Client: The target is antibiotic biosynthesis monooxygenase from a Chloroflexota bacterium.

Target sequence: MTLEGRIRSVLLLQPRDGDYDALVALFKQHDILGLAMREAGCLNAELQVPVNRTGPIVVTAVWTSAAGYAAWRSHPVRERLSTDIERLTERAPESIAGGVYTIAAAVG

Starting nanobody, numbered sequentially along the chain: QVQLQESGGGLVQAGGSLRLSCAASGSIHSIFLFGWYRQAPGKLRELVAAIFNSGIPAYADSVKGRFTISRDNAKNTVYLQMNSLKAEDTAVYYCNADRGLWSWGGNYWGQGTQVTVSS

Folding the sequences together gives this model.
């Protein structure tokens, strides 16, 4: 099954005080990636820790449609966890890193 | 920080049209994603349509071809043109604004506007 033509999202979360493990644990505790797959048309999702533990955690996902991704952006779990996420991350300025992409080529 | 003012709801006969508007104000630089959601009695709130700051729209299958979402970035306003309305479109319609990716909790909701489609 090819992912070409699908939508990929990329979210960058800078862990506060370098505490990567706390942010990973939050995602696992609430099964955040699993919710996206079950409730928003997410085909796959990963939370990635930089190998050298410098810089942001990357959350990436592939979606069946832009509508699925849009619905995920407003999913209630995101509001419920907003205080915990804010406590565990450093806030970026209004210039947001990450994005939404069309997958132009894929193998595997 | 962001206030949303919805307008345009009301009572309309099946087959008719309505245009919803939602203006964003407050601490805004740009809105990454506007959305319209609806909630009928006894049902969960569901996405109707969304539009990215690029102008690319997304629609729920149930409204494709009948509803059109658009936005005016200069006015920070989103619109929903609803044509060929059906009784099942009856719901409270909510505007949503999402400021950006770092804003895990940056979603803002309007108070809702009632749309009632009579047969």
């Amino acid at each position: 099954m090819t992912l070409e033509g699908r939508i990929r999202s990329v979210l960058l979360l800078q862990p506060r005080d370098g505490d990567y493990d706390a942010l990973v644990a939050l995602f696992k505790q609430h099964d955040i990636l699993g919710l996206a797959m079950r409730e928003a048309g997410c085909l796959n999702a990963e939370l990635q820790v930089p190998v050298n533990r410098t810089g942001p955690i990357v959350v990436t996902a592939v979606w069946t449609s832009a509508a699925g991704y849009a619905a995920w952006r407003s999913h209630p779990v995101r509001e419920r966890l907003s205080t915990d996420i804010e406590r565990l991350t450093e806030r970026a300025p209004e210039s947001i890193a990450g994005g939404v992409y069309t997958i132009a080529a894929a193998v595997g | 920080q962001v206030q949303l003012q919805e307008s345009g709801g009301g009572l309309v006969q099946a087959g008719g049209s309505l245009r919803l508007s939602c203006a964003a104000s407050g601490s805004i630089h740009s809105i990454f994603l506007f959305g319209w959601y609806r909630q009928a009695p006894g049902k969960l709130r569901e996405l109707v349509a969304a539009i990215f700051n690029s102008g690319i729209p997304a629609y729920a299958d149930s409204v494709k071809g009948r509803f059109t979402i658009s936005r005016d970035n200069a006015k920070n306003t989103v619109y929903l043109q609803m044509n060929s309305l059906k009784a099942e479109d009856t719901a409270v319609y909510y505007c949503n604004a999402d400021r950006g990716l770092w804003s895990w909790g940056g979603n803002y909701w309007g108070q809702g506007t009632q749309v009632t489609v009579s047969s």

Consultant: Every structure and outcome here is a computational prediction, untested by experiment.

Client: Take the nanobody edits A50S, Y59Q, D98Y and R99S. Ala50 and Tyr59 graze the target's Ala70 and Ala67, while Asp98 and Arg99 form salt bridges with its Arg73 and Glu94. Is this variant a weaker or stronger partner?

Consultant: Much weaker, the predictions suggest, with no reliable pose. Removing both salt-bridging charges is a plausible cause, but four simultaneous edits can't be separated. The starting design remains the parent.

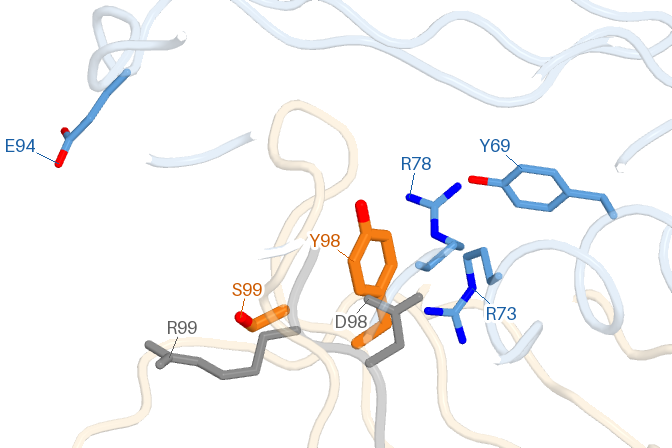
D98Y and R99S near the target's Arg73 and Glu94, with old side chains gray, new ones orange and target residues blue. These views use one predicted model apiece and draw its polar contacts as dashes; the text counts only contacts that most of the models share.

Client: Leu101, in CDR3, rests on the target's Gly99. Does L101K weaken or strengthen the grip?

Consultant: Neither, the predicted grip is essentially unchanged, so the parent stays. The lysine only brushes the target's Tyr69 and Arg73, apparently trading one minor contact for others.

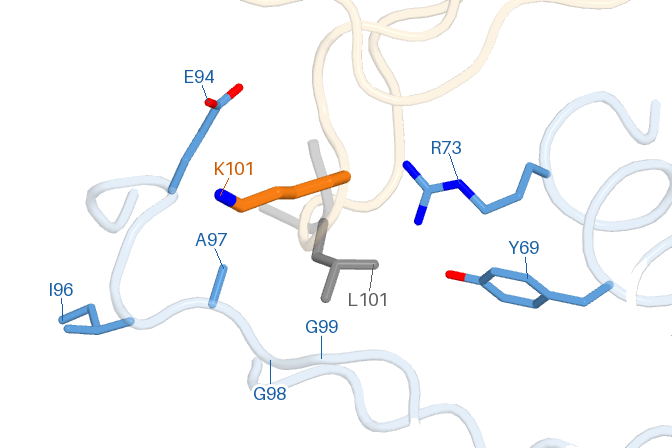
L101K with the target's Tyr69, Arg73 and Gly99.

Client: Rate F32L, A58T, D98N and W104F together. Phe32 lies against the target's Tyr69, Ala58 against Ala66 and Ala67, and Asp98 pairs with Arg73. Trp104 nestles among the target's Leu11, Phe27, Ile32, Arg78, Ser82 and Ile85, hydrogen bonding to the Arg78 backbone.

Consultant: Most likely very harmful to predicted binding, and no dependable pose emerges. Asparagine lacks aspartate's charge, and phenylalanine is smaller than tryptophan and has no ring NH to donate a hydrogen bond. Either could matter, as could the other edits.

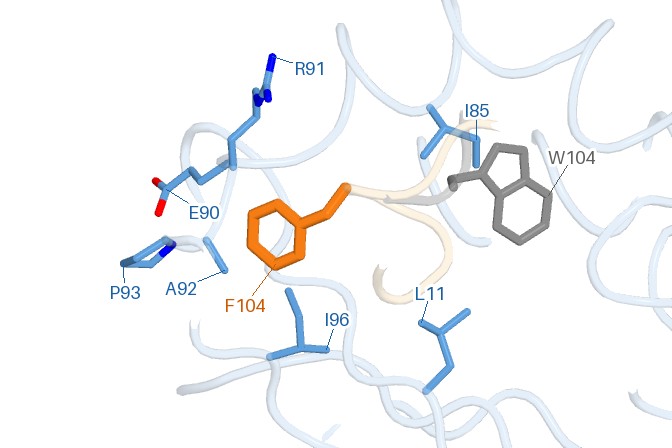
W104F, laid onto the parent's pose, near the target's Leu11 and Ile85.

Client: D98W and W104A replace just the Arg73 partner and that pocket-filling tryptophan. Is binding preserved?

Consultant: No, it's predicted to fall sharply, and the variant finds no convincing placement. Alanine would leave a largely hydrophobic pocket empty, while tryptophan at 98 can't form a salt bridge. Their shares of the loss are unknown.

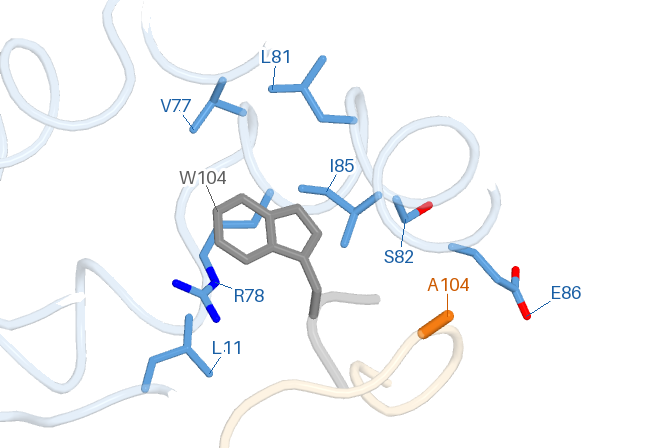
W104A, laid onto the parent's pose, with the target's Leu11, Arg78, Ser82 and Ile85.

Client: Phe52, in CDR2, sits against the target's Tyr69. Does F52L compromise binding relative to the parent?

Consultant: Yes, severely, in the prediction. The pose shifts and Leu52 meets the target's Ala66 instead. The binder's Leu33 moves from Arg73 to Tyr69, and its Leu47 gains Ala70. I infer that the broad aromatic ring seats the nanobody in a way leucine can't.

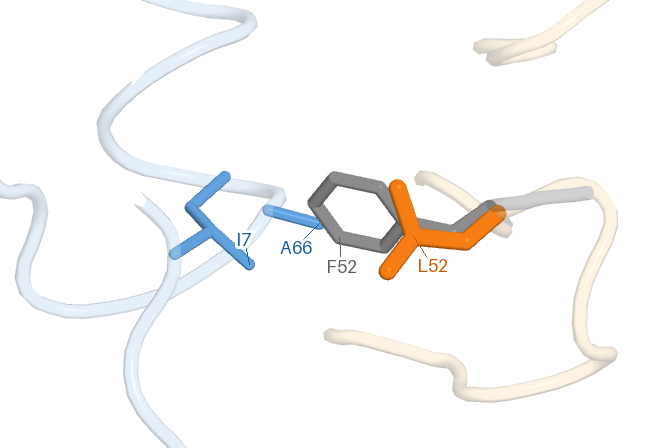
F52L near the target's Ile7 and Ala66, with the old binder laid onto the new pose.

Client: Leu33, in CDR1, contacts the target's Ala70 and Arg73. Is L33E likely to strengthen binding?

Consultant: No, it's expected to weaken it greatly, leaving no trustworthy pose. Glutamate beside arginine sounds attractive, but this spot probably needs nonpolar packing against the helix, and burying a charge is costly.

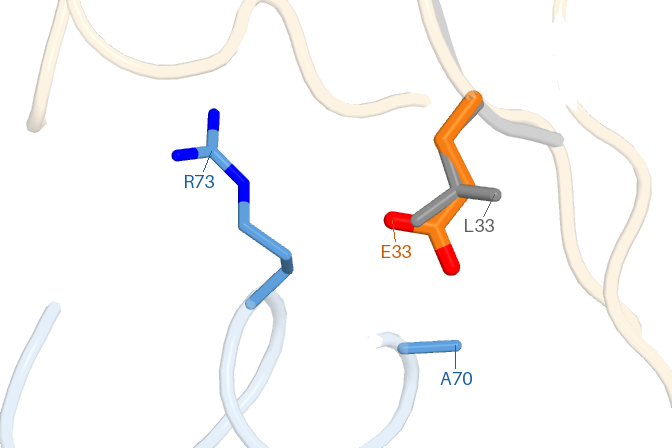
L33E, laid onto the parent's pose, beside the target's Ala70 and Arg73.

Client: Now L33E comes with R99K, G100K and L101I. Besides Leu33's helix contacts, these involve Arg99's bridge to the target's Glu94, Gly100's backbone hydrogen bond to Arg73, and Leu101's contact with Gly99. Weaker or stronger?

Consultant: Far weaker, it appears from the modelling, again without a credible pose. L33E alone does as much, so this says little about the CDR3 edits, except that they don't rescue it.

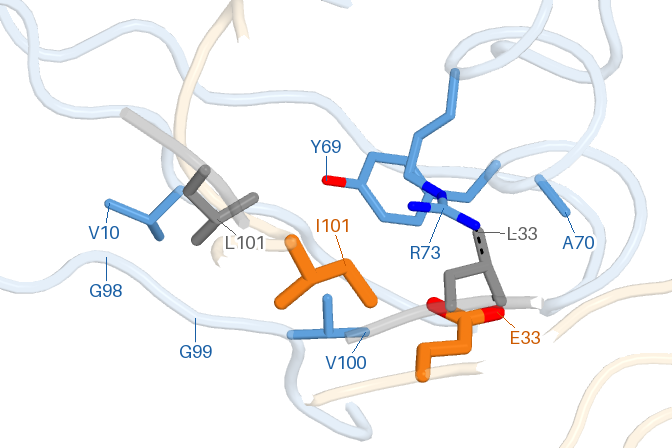
L101I and L33E with the target's Ala70, Arg73 and Gly99.

Client: Ile56, in CDR2, has no stable target contact, and Trp102, in CDR3, leans on the target's Arg91, Pro93 and Glu94. Do I56L and W102H weaken or strengthen the grip?

Consultant: They strengthen the predicted grip, and this variant becomes the parent. Leu56 still makes no lasting contact, and His102 only skims the target's Leu11. Those contacts don't explain the gain, and neither edit can take sole credit.

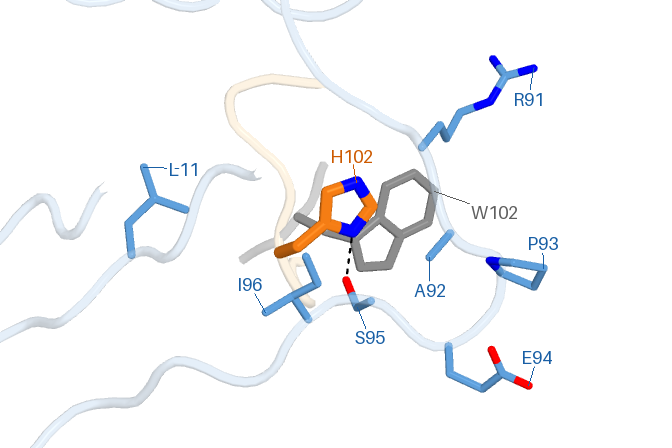
W102H with the target's Leu11, Arg91, Pro93 and Glu94.

Client: Rate D98E with L101W. In this parent, Asp98 bridges to the target's Arg73, and Leu101 has no consistent contact.

Consultant: Harmful to modelled binding, most likely, so it isn't kept. Glu98 retains the bridge and packs against Arg73. Trp101 lies on the target's Gly98 and Gly99, hydrogen bonding to the Gly98 backbone. Elsewhere, the binder's Phe32 gains Val100 and Leu47 swaps Ala71 for Ala70, but Trp104 loses Leu11 and Asn107 loses Ser74. The larger side chains may nudge CDR3 out of its best fit.

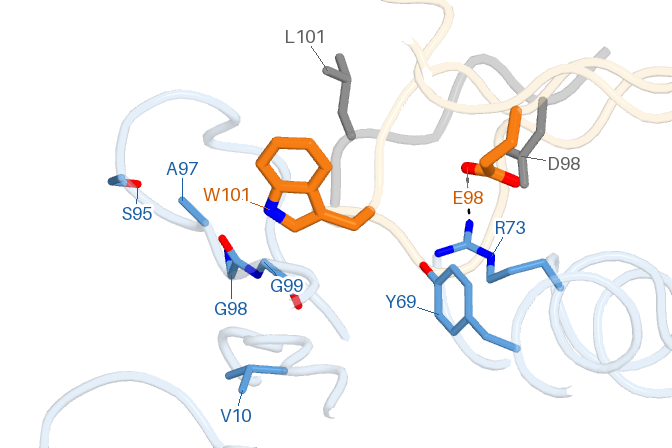
L101W and D98E with the target's Arg73, Gly98 and Gly99.

Client: Ala58, in CDR2, presses against the target's Ala66 and Ala67. Is binding preserved with A58G?

Consultant: Preserved and improved, by prediction, making this the new parent. Gly58 only lightly touches the target's Ser65, Ala66 and Ala67, but the binder's Ala50 now reaches Ala66, Leu33 reaches Tyr69 and Phe32 reaches Val100. Gly100's hydrogen bond to Arg73 and Asn107's contact with Ser74 are lost. Removing the methyl group may let this face settle closer to the helix.

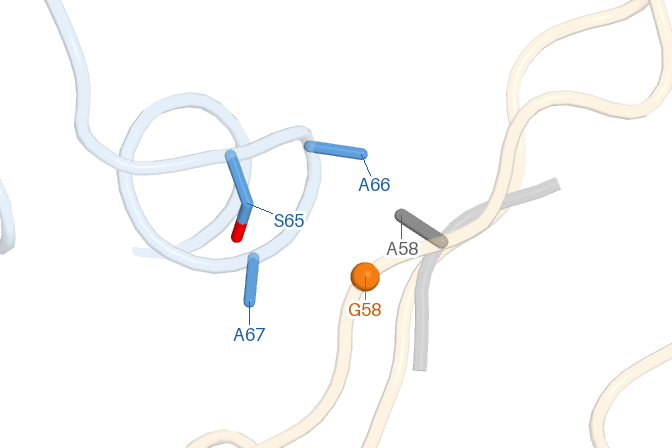
A58G beside the target's Ser65, Ala66 and Ala67.

Client: Does G58N, replacing that glycine next to the target's Ser65, Ala66 and Ala67, compromise binding?

Consultant: Yes, badly, according to the prediction, and no reliable pose remains. With glycine ahead of alanine and asparagine far behind, the likely explanation is that there's very little room here.

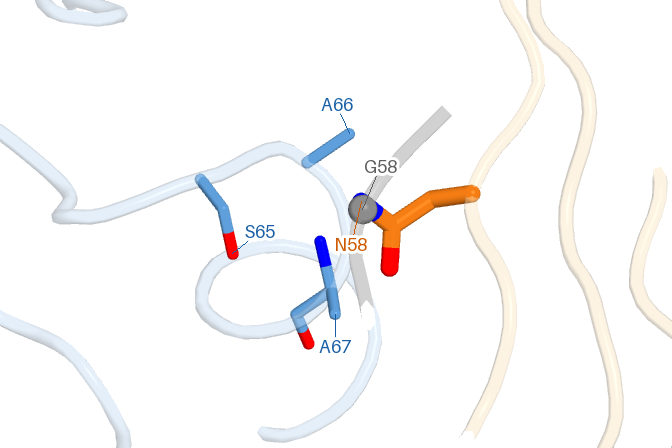
G58N beside the target's Ser65, Ala66 and Ala67.

Client: In the current parent, Phe52 touches the target's Ile7, Ala66, Tyr69 and Val100. Is F52L likely to strengthen binding here?

Consultant: No, it probably weakens predicted binding, so Phe52 stays. Leucine keeps only Ala66. The binder's Ala50 also loses Ala66, and Trp104 loses a backbone hydrogen bond to Arg73. Leucine seems too small to span this patch.

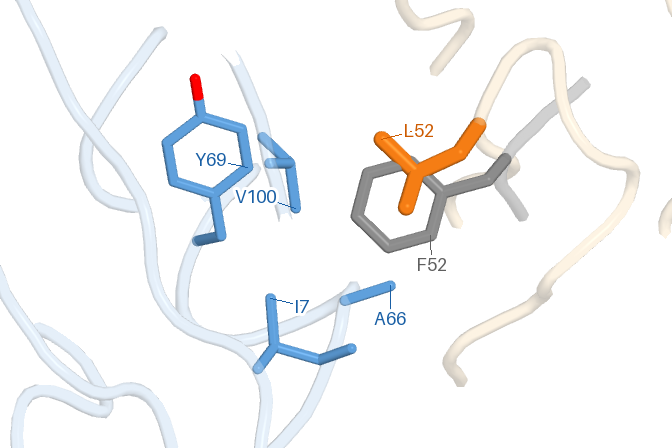
F52L with the target's Ile7, Ala66, Tyr69 and Val100.

Client: Consider S30R, N53D, Y59M and L101K. Tyr59 grazes the target's Ala67, and the other three have no persistent contact. Is this a weaker or stronger partner?

Consultant: Stronger, it appears from the prediction, and all four edits carry forward. Arg30 and Asp53 make no stable contact, and Met59 still just grazes Ala67. Lys101, though, hydrogen bonds to the backbones of the target's Ser95, Ile96 and Ala97, lies along Gly98 and Gly99, and bonds to Arg73 through its own backbone. The binder's Phe32 and Leu33 gain Arg73 and Leu56 gains Ala66, while Leu33 loses Tyr69 and Tyr37 loses Ala70 and Ser74.

Lysine's amino group suits a loop offering backbone carbonyls, but this variant doesn't isolate it. L101K made little difference in the starting design, so its surroundings probably matter.

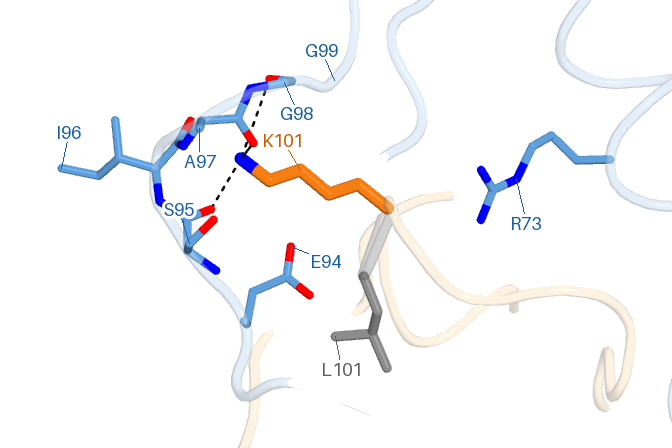
L101K with the target's Arg73, Ser95, Ile96, Ala97, Gly98 and Gly99.

Client: Phe52 now covers the target's Tyr69, Ala70 and Val100, and Gly105, in CDR3, brushes Arg78, Glu79 and Ser82. Do F52I and G105T weaken or strengthen the grip?

Consultant: They weaken the computed grip greatly. Ile52 makes only faint contact with Ala66 and Val100, and Thr105 adds just a light touch on Arg73. Contacts reshuffle elsewhere, with the binder's Phe32, Leu47 and Leu56 each losing one, and Leu33, Tyr37 and His102 gaining. Losing the ring fits both leucine results, though threonine may contribute.

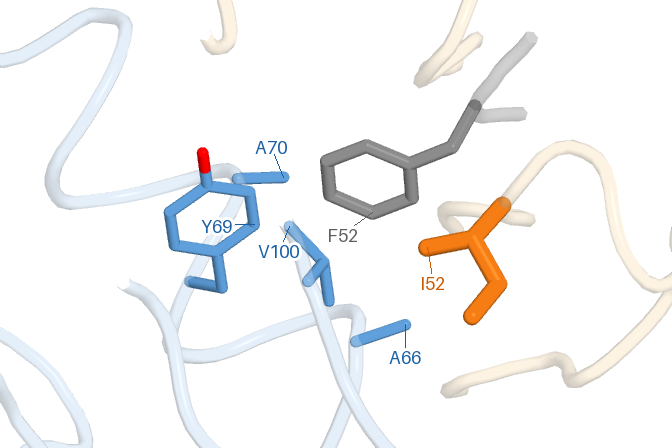
F52I with the target's Ala66, Tyr69, Ala70 and Val100.

Client: Asn107, in CDR3, hydrogen bonds to the backbone of the target's Arg73 and touches Ser74. Rate N107Y.

Consultant: Neutral for predicted binding, most likely, so the parent stands. Tyr107 rests on the target's Arg78 and Glu79 instead. The binder's Asn96 gains a hydrogen bond to Ser74, and Trp104 gains Leu13 and a backbone bond to Arg78, while Ser103 loses one to Arg78. The exchanges seem to cancel.

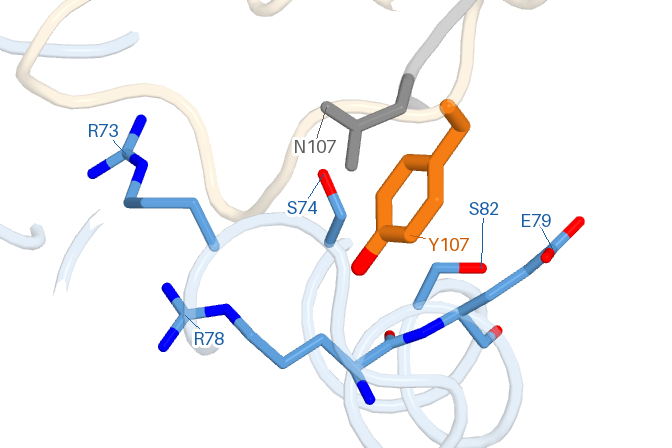
N107Y with the target's Arg73, Ser74, Arg78 and Glu79.

Client: Lys101 bonds to the target's Arg73 and the backbone from Ser95 to Ala97, and lies on Gly98 and Gly99. Is binding preserved with K101L?

Consultant: No, predicted binding is greatly reduced. Leu101 makes only glancing contacts with the target's Leu11, Tyr69, Arg73, Gly98 and Gly99. The binder's His102 also loses its packing on Leu11 and Leu12 and its hydrogen bond to the Leu12 backbone. This single edit shows that lysine matters in this parent, probably by fastening the loop and positioning its neighbour.

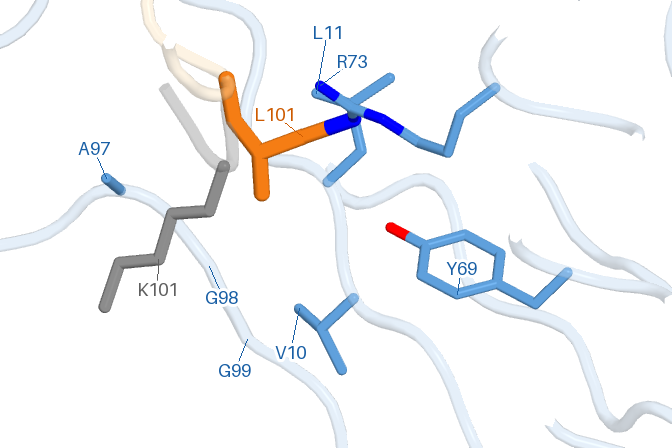
K101L with the target's Leu11, Arg73, Ala97, Gly98 and Gly99.

Client: Which design is best overall?

Consultant: The one carrying S30R, N53D, I56L, A58G, Y59M, L101K and W102H. It's predicted to bind far better than the starting nanobody, with a confidently modelled interface.

Its sequence: QVQLQESGGGLVQAGGSLRLSCAASGSIHRIFLFGWYRQAPGKLRELVAAIFDSGLPGMADSVKGRFTISRDNAKNTVYLQMNSLKAEDTAVYYCNADRGKHSWGGNYWGQGTQVTVSS

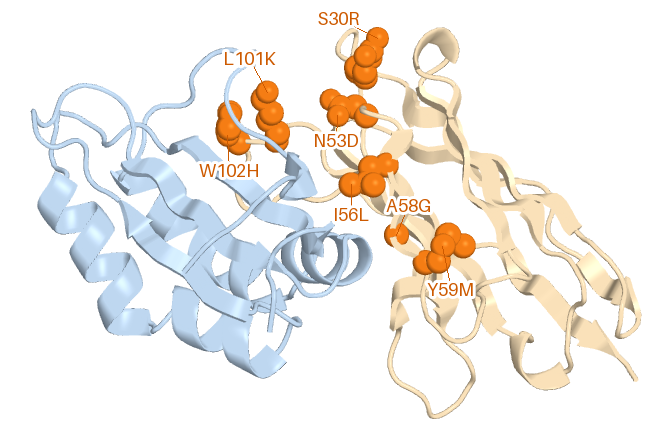
The whole final complex, with the target pale blue, the binder pale orange and side chains that differ from the start as orange spheres.

Client: What does this target want from a binder?

Consultant: Against the target's helix from Ala66 to Ser74, the predictions favor a close, mostly nonpolar face: aromatic Phe52 over Tyr69, Ala70 and Val100, hydrophobic Leu33 on Ala70 and Arg73, and glycine at binder position 58.

In CDR3, they favor Lys101 reaching the backbone of the target's Ser95 to Ala97, with His102 alongside, bonding to the backbones of Leu12 and Ala97. They also support keeping acidic Asp98 opposite the target's Arg73 and bulky Trp104 in the pocket lined by Leu11, Phe27, Ile32 and Ile85, though neither is ever edited alone. Binder position 107 accepts asparagine or tyrosine. Arg99 ends up near the target's like-charged Arg91, so its original salt bridge seems dispensable.

The predictions argue against glutamate at binder position 33, a smaller aliphatic side chain at 52, added bulk at 58, and leucine at 101 once lysine is engaged there.